# Editing an antibody against an ANTAR domain-containing protein

Our target is an ANTAR domain-containing protein from Methylobacteriaceae: MRAEQADHDIFEMLLRRTITESVIKGLDHGISGATDLVARLRHYARRARQEQLSPQTLQVIASARRLLGDRPGTRLAS

Our starting antibody Fv, with heavy (H:) and light (L:) chains each numbered sequentially, is: VH: QVQLVQSGAEVKKPGASVKVSCKASGYTFTDYLMHWVRQAPGQGLEWMGYIYPGNGHTKYNEKFKGKATMTSDTSASTAYMELSSLRSDDTAVYYCARHLQHYGPLGYWGQGTTVTVSS VL: DIVMTQSPSTLSASVGDRVTITCKASQSIDFELAWYQQKPGKAPKLLISDATTLQSGVPSRFSGSGSGTEFTLTISSLQPDDFATYFCQQYFRLPATFGQGTKLEIK

The two are predicted to dock like this:
Amino acid sequence: MRAEQADHDIFEMLLRRTITESVIKGLDHGISGATDLVARLRHYARRARQEQLSPQTLQVIASARRLLGDRPGTRLAS
Amino acid sequence: QVQLVQSGAEVKKPGASVKVSCKASGYTFTDYLMHWVRQAPGQGLEWMGYIYPGNGHTKYNEKFKGKATMTSDTSASTAYMELSSLRSDDTAVYYCARHLQHYGPLGYWGQGTTVTVSS
Amino acid sequence: DIVMTQSPSTLSASVGDRVTITCKASQSIDFELAWYQQKPGKAPKLLISDATTLQSGVPSRFSGSGSGTEFTLTISSLQPDDFATYFCQQYFRLPATFGQGTKLEIK
Repeated sequence: MRAEQADHDIFEMLLRRTITESVIKGLDHGISGATDLVARLRHYARRARQEQLSPQTLQVIASARRLLGDRPGTRLAS
Repeated sequence: QVQLVQSGAEVKKPGASVKVSCKASGYTFTDYLMHWVRQAPGQGLEWMGYIYPGNGHTKYNEKFKGKATMTSDTSASTAYMELSSLRSDDTAVYYCARHLQHYGPLGYWGQGTTVTVSS
Repeated sequence: DIVMTQSPSTLSASVGDRVTITCKASQSIDFELAWYQQKPGKAPKLLISDATTLQSGVPSRFSGSGSGTEFTLTISSLQPDDFATYFCQQYFRLPATFGQGTKLEIK
């Protein structure tokens, strides 16, 4: 029980850090173009809802998408 | 520059234990997971588990529970992995590795520590 | 556990050839796949992250493609320095798992 929760807490914390770092340092963290980062954030948002991750994690993902100009329903160019 | 430097090769007899070290430099040790990966001779790579030095939490691949124990010393920026009750099939190269970022692929690897278990 | 299956296990090719190595996941891992190169006696080196993102310092002849369950690593014009074993790895779910490796032998 506590081991499973601790695993999720660490995963969520590290995911939030990765997202925050990528946004703060722009596009130079090995992700090419804003389109690629937005696609990854949309993936993380879907996964976060499916796995019922915390509201804090959902909010970090949503804030990152807004800062990058991603709006609901916007199609990604590839 | 991120650098992971592992302890030297070990030769052990069955039933012994070995403790491999991985000294980290060039980054904040407590902010990142440290992973351990095994490679038996002529074989592929197996993820063994990780430690989060920030709070000491560990996650083990079920295959290695009871075999491996992962610890860290934050004052020395060093991660450790101890293998107990060694058998000949524990002969392998053991790597420590860190994510490129905080999650995702493993971008930084130690040089590997060869552990040889022979009768 | 997510099983990663590489093909072929061994590949012989000549300098200048186009080489393709395939990695299949037993379930969708979206884009959370890395490719590593390993030379004898050395640690693995990260070549490609997130299925398609080429790492800094990796020659442009390397490329990655795919998503979901099927992924490829392509070397567009094989060079002598590319003799190595290549591994894919998923980081979508723990335990992280690697493909069994593809040994690339240069004729």

Every structure and effect on binding here is a computed prediction, and none has been measured.

## Design 1: L:T53S

We begin in CDR-L2, where L:Thr53 only grazes target Arg40. With serine there, the antibody is predicted to bind about as strongly as the start. L:Ser53 makes no lasting contact, so the missing methyl probably contributes little. We keep threonine.

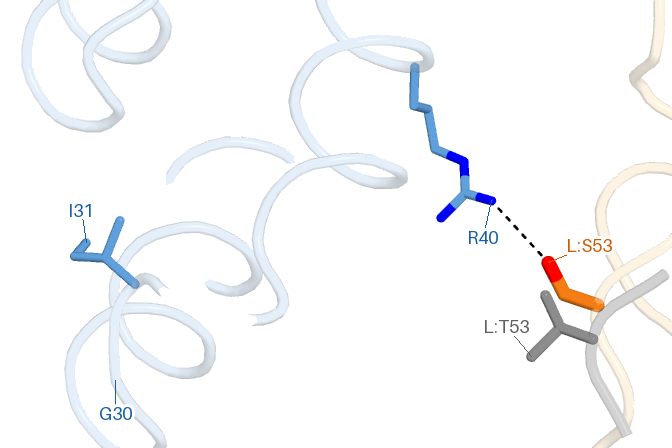
Here is L:T53S, with the old side chain gray, the new one orange, and target Gly30, Ile31 and Arg40 blue. Only one of the repeated predictions is pictured each time, with dashes for its possible hydrogen bonds; the discussion ignores those that don't recur across predictions.

## Design 2: H:H102W

In CDR-H3, H:His102 rests against target Leu14 and Arg17. Should we make it tryptophan, recognition is expected to deteriorate sharply. No reliable bound arrangement emerges, and perhaps the double ring is too bulky for this spot. Histidine stays.

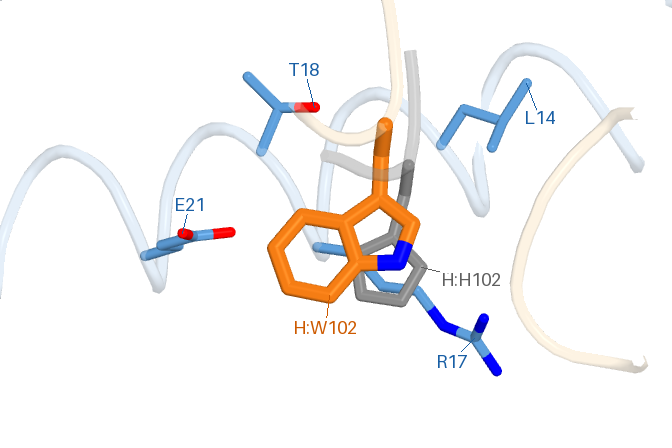
H:H102W appears with target Leu14, Arg17, Thr18 and Glu21.

## Design 3: H:D31R + L:F31Y

The backbone of H:Asp31, in CDR-H1, hydrogen-bonds to target Arg17, while L:Phe31, in CDR-L1, lies against target Arg40 and His43. With arginine and tyrosine in their places, predicted affinity is similar to the start's.

H:Arg31 keeps the backbone bond and leans on Arg17, though like charges may offset that added packing. L:Tyr31 preserves the ring's contacts. We take neither edit forward.

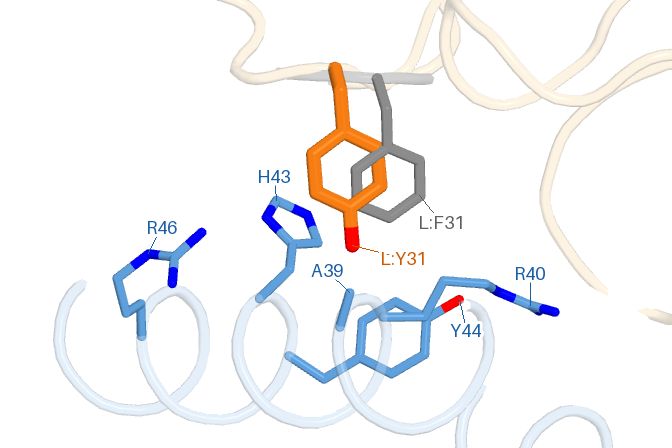
L:F31Y is shown near target Arg40, His43 and Tyr44.

## Design 4: L:R93W

L:Arg93, in CDR-L3, forms a salt bridge with target Glu51 but sits close to the positive target Arg47. Tryptophan here brings a large predicted loss of affinity. The complex is too uncertain to inspect, but losing the bridge plausibly costs more than relieving the repulsion gains. We retain arginine.

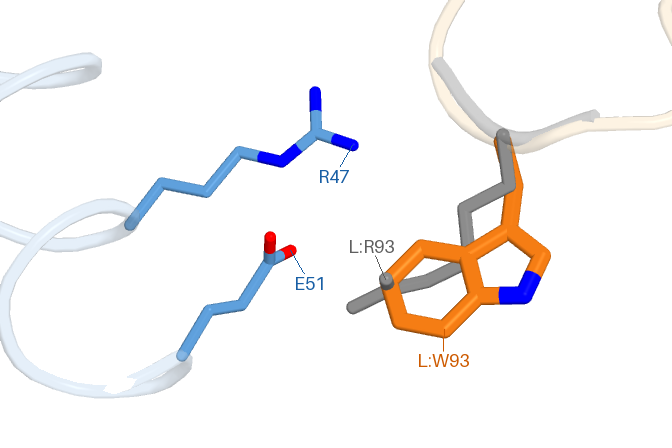
L:R93W is overlaid on the earlier pose beside target Arg47 and Glu51.

## Design 5: H:H102D + L:F31Y

Now aspartate replaces H:His102, against target Leu14 and Arg17, and tyrosine replaces L:Phe31, against target Arg40 and His43. By prediction, this mutant should bind far less avidly than the start, so we drop it.

We have no dependable contacts to read. Since L:F31Y is tolerated in design 3, suspicion falls on the aspartate, a short, charged partner for a leucine.

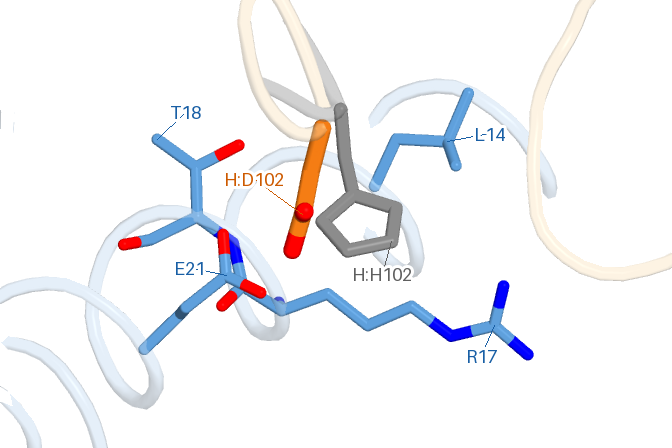
H:H102D is laid onto the earlier pose with target Leu14, Arg17, Thr18 and Glu21.

## Design 6: L:E32L + L:Y91N

L:Glu32, in CDR-L1, hydrogen-bonds to target His43 and pairs with target Arg47. L:Tyr91, in CDR-L3, has no consistent target contact. With leucine and asparagine in place, modelled binding falls steeply.

The antibody's placement becomes uncertain. Leucine cannot make glutamate's polar bonds, and losing the tyrosine might unsettle its loop, but we cannot separate the two. We discard both.

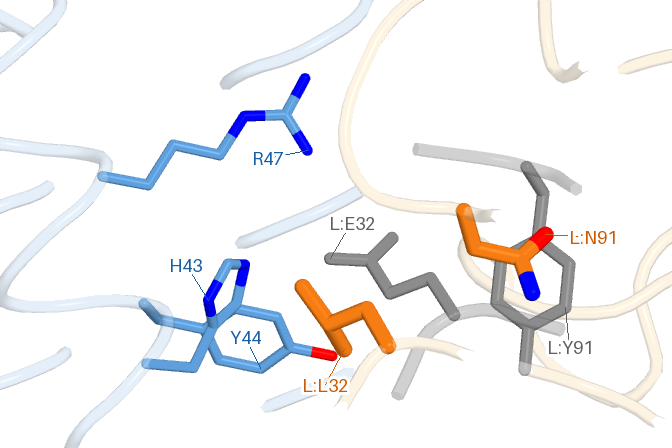
L:E32L + L:Y91N is drawn with target His43, Tyr44 and Arg47.

## Design 7: L:D30S

L:Asp30, in CDR-L1, both touches and hydrogen-bonds to target His43. We evaluate serine, and this binder is predicted to bind more strongly than the start.

L:Ser30 keeps the hydrogen bond without the packing. A small, neutral partner may suit His43, though the contacts alone don't explain the gain. This becomes the best design so far, and we build on it.

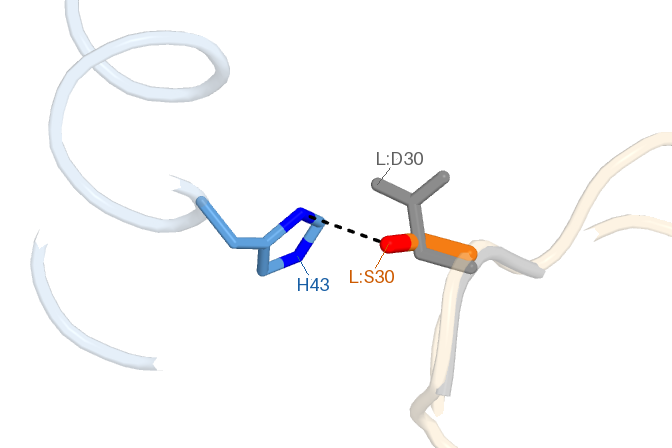
L:D30S is shown beside target His43.

## Design 8: H:N55S + L:R93E

H:Asn55, in CDR-H2, just brushes target Ile10, and L:Arg93 bridges to target Glu51 near target Arg47. If we make them serine and glutamate, predicted recognition deteriorates greatly against the best design so far.

H:Ser55 still brushes Ile10, while L:Glu93 loses the bridge and scarcely reaches Arg47. Elsewhere, L:Ser30 gains packing against target His43, and H:Tyr52 loses its hydrogen bond to target Arg17. Charge reversal near Glu51 seems the likelier cause. We keep neither edit.

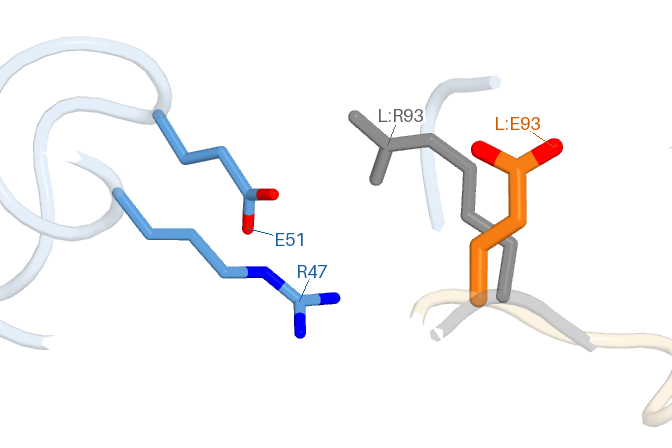
L:R93E appears with target Arg47 and Glu51.

## Design 9: H:K59Y

H:Lys59, in CDR-H2, makes a salt bridge with target Asp7. The tyrosine variant's computed affinity is similar to that of the best design so far. Its ring lies against Asp7, and L:Ser30 settles against target His43, so packing may compensate for the lost bridge. Lysine stays.

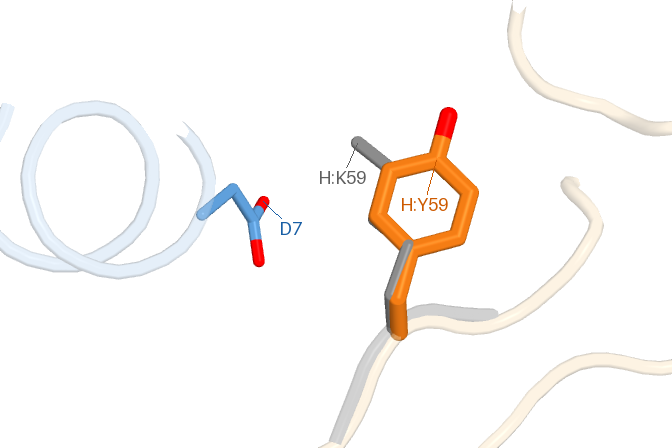
H:K59Y is shown next to target Asp7.

## Design 10: L:S30R

We return to L:Ser30 and its hydrogen bond to target His43. Arginine gives a large predicted affinity loss, with no trustworthy structure. A long, positive side chain probably fits poorly near target Arg46 and Arg47, where the shorter aspartate and serine are accommodated. We keep serine.

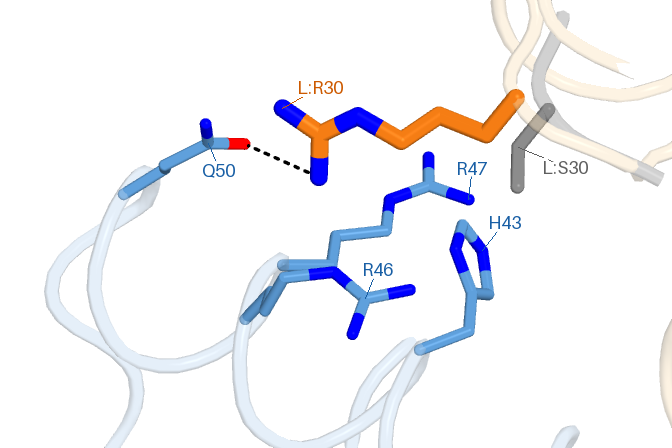
L:S30R appears with target His43, Arg46, Arg47 and Gln50.

## Design 11: L:E32R

Here we reverse the charge of L:Glu32, the salt-bridge partner of target Arg47. The mutant is expected to bind much less avidly than the best design so far. Its geometry is unresolved, but an attraction has presumably become a repulsion. Glutamate stays.

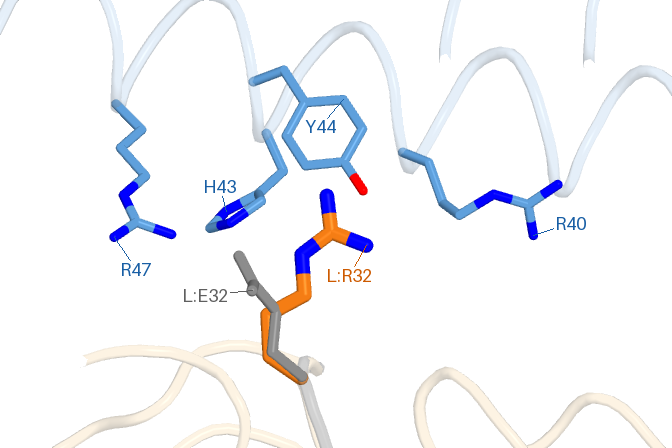
L:E32R is overlaid on the earlier pose with target Arg40, His43, Tyr44 and Arg47.

## Design 12: H:H102Y + L:F92R

H:His102 now lies against target Leu14, Arg17 and Glu21, with a backbone hydrogen bond to target Thr18. L:Phe92, in CDR-L3, rests on target Arg47 and bonds to it through the backbone. With tyrosine and arginine in place, predicted binding rises.

Both new residues preserve those contacts, and L:Arg92 adds a salt bridge to target Glu51. It also brings positive charge near Arg47, while L:Arg93 ceases to crowd that residue. The extra bridge is a plausible reason, but the tyrosine may contribute too. Together they give us a new best design so far.

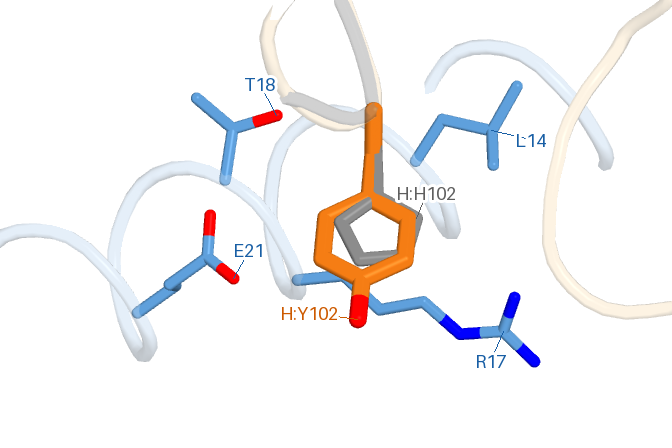
H:H102Y is drawn with target Leu14, Arg17, Thr18 and Glu21.

## Design 13: H:Y102D + L:E32L

H:Tyr102 covers target Leu14, Arg17 and Glu21, while L:Glu32 bonds to target His43 and Arg47. With aspartate and leucine, this binder is predicted to bind far more weakly than the best design so far.

No convincing complex emerges. Losing the ring, the salt bridge or both could be responsible, and we set the pair aside.

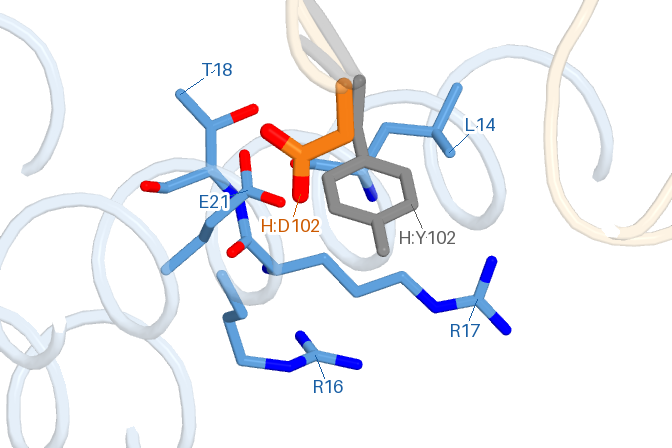
H:Y102D is laid onto the earlier pose near target Leu14, Arg17, Thr18 and Glu21.

## Design 14: L:E32Y

What about tyrosine alone at L:Glu32, the partner of target His43 and Arg47? Should we make that edit, modelled recognition deteriorates severely, leaving the contacts uncertain. Tyrosine can hydrogen-bond but, like leucine and arginine, lacks the negative charge this site seems to need. We retain glutamate.

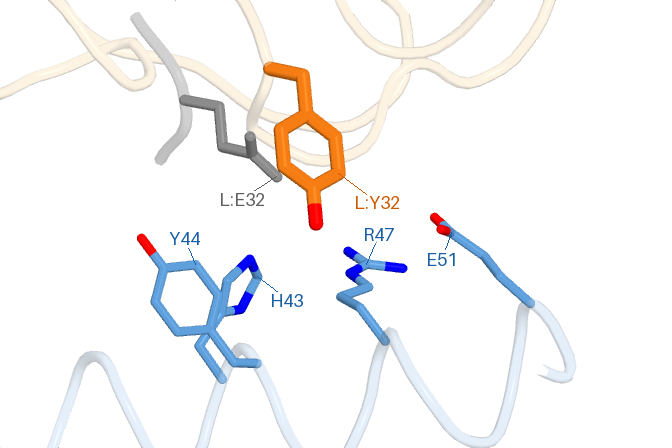
L:E32Y appears with target His43, Tyr44, Arg47 and Glu51.

## Design 15: H:Q101L + L:F31T

H:Gln101, in CDR-H3, touches target Thr18 and hydrogen-bonds to target Glu21 and Ser22. L:Phe31 rests on target His43. With leucine and threonine, predicted affinity is far lower than for the best design so far.

We cannot place this variant confidently. Leucine forfeits the side-chain hydrogen bonds and threonine the aromatic surface, so either could matter. Neither goes forward.

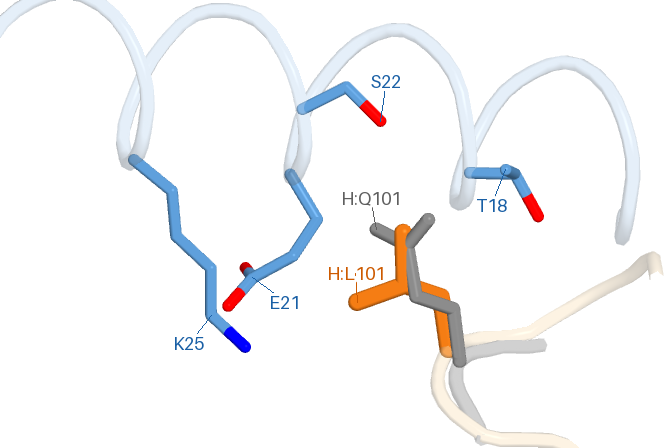
H:Q101L is shown with target Thr18, Glu21, Ser22 and Lys25.

## Design 16: L:P95T

L:Pro95, in CDR-L3, has no persistent contact with the target. The threonine mutant is expected to bind more avidly than the best design so far.

L:Thr95 makes no lasting contact either, but its neighbor L:Leu94 now packs against target Phe11 and Leu14. Meanwhile, H:Tyr102 loses its backbone bond to target Thr18, L:Asp50 loses packing against target Arg40, and L:Arg93 again approaches target Arg47. Removing proline may free the loop to reach a hydrophobic patch worth those costs. We keep the edit.

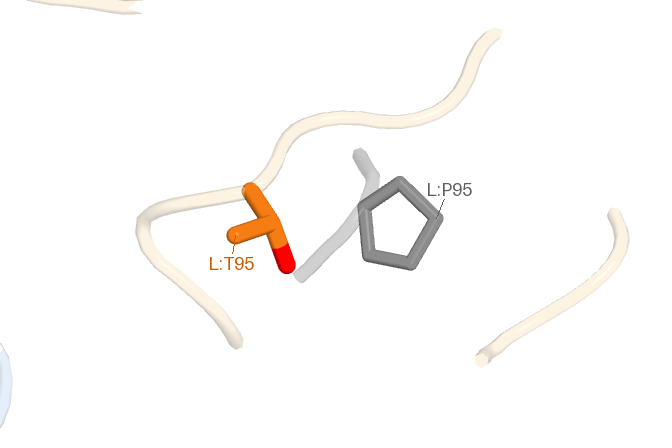
L:P95T is shown with no target residue close enough to draw.

## What this target wants from a binder

The best design overall carries H:H102Y + L:D30S + L:F92R + L:P95T: VH: QVQLVQSGAEVKKPGASVKVSCKASGYTFTDYLMHWVRQAPGQGLEWMGYIYPGNGHTKYNEKFKGKATMTSDTSASTAYMELSSLRSDDTAVYYCARHLQYYGPLGYWGQGTTVTVSS VL: DIVMTQSPSTLSASVGDRVTITCKASQSISFELAWYQQKPGKAPKLLISDATTLQSGVPSRFSGSGSGTEFTLTISSLQPDDFATYFCQQYRRLTATFGQGTKLEIK

It is predicted to bind far better than the start, although confidence in its modelled interface is only moderate.

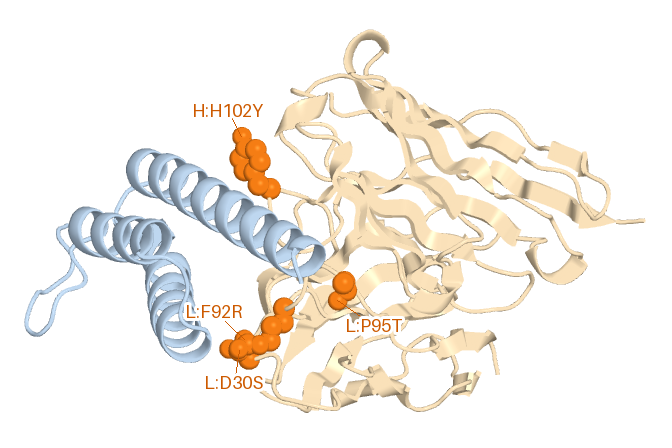
The whole final complex shows the target in pale blue, the binder in pale orange and the changed side chains as orange spheres.

Around target Phe11 and Leu14, the predictions favor hydrophobic packing from H:Leu33, H:Tyr103 and L:Leu94, with a single aromatic ring at H:102. Polar contacts flank that patch: H:Gln101 meets target Glu21 and Ser22, H:Tyr52 meets target Arg17, and H:Tyr50, H:His57 and H:Lys59 meet target Asp7.

On the light chain, they favor matched charges: glutamate at L:32 for target Arg47, and arginine at L:93, probably also L:92, for target Glu51. L:Asp50 pairs with target Arg40, though no edit tests it. Beside target His43, they prefer a small polar residue at L:30 and accept either phenylalanine or tyrosine at L:31. At L:95, they favor threonine over proline, apparently through loop shape.

They argue against tryptophan, and probably aspartate, at H:102, against arginine at L:30, against giving up the charges at L:32 or L:93, and against combining H:Q101L with L:F31T.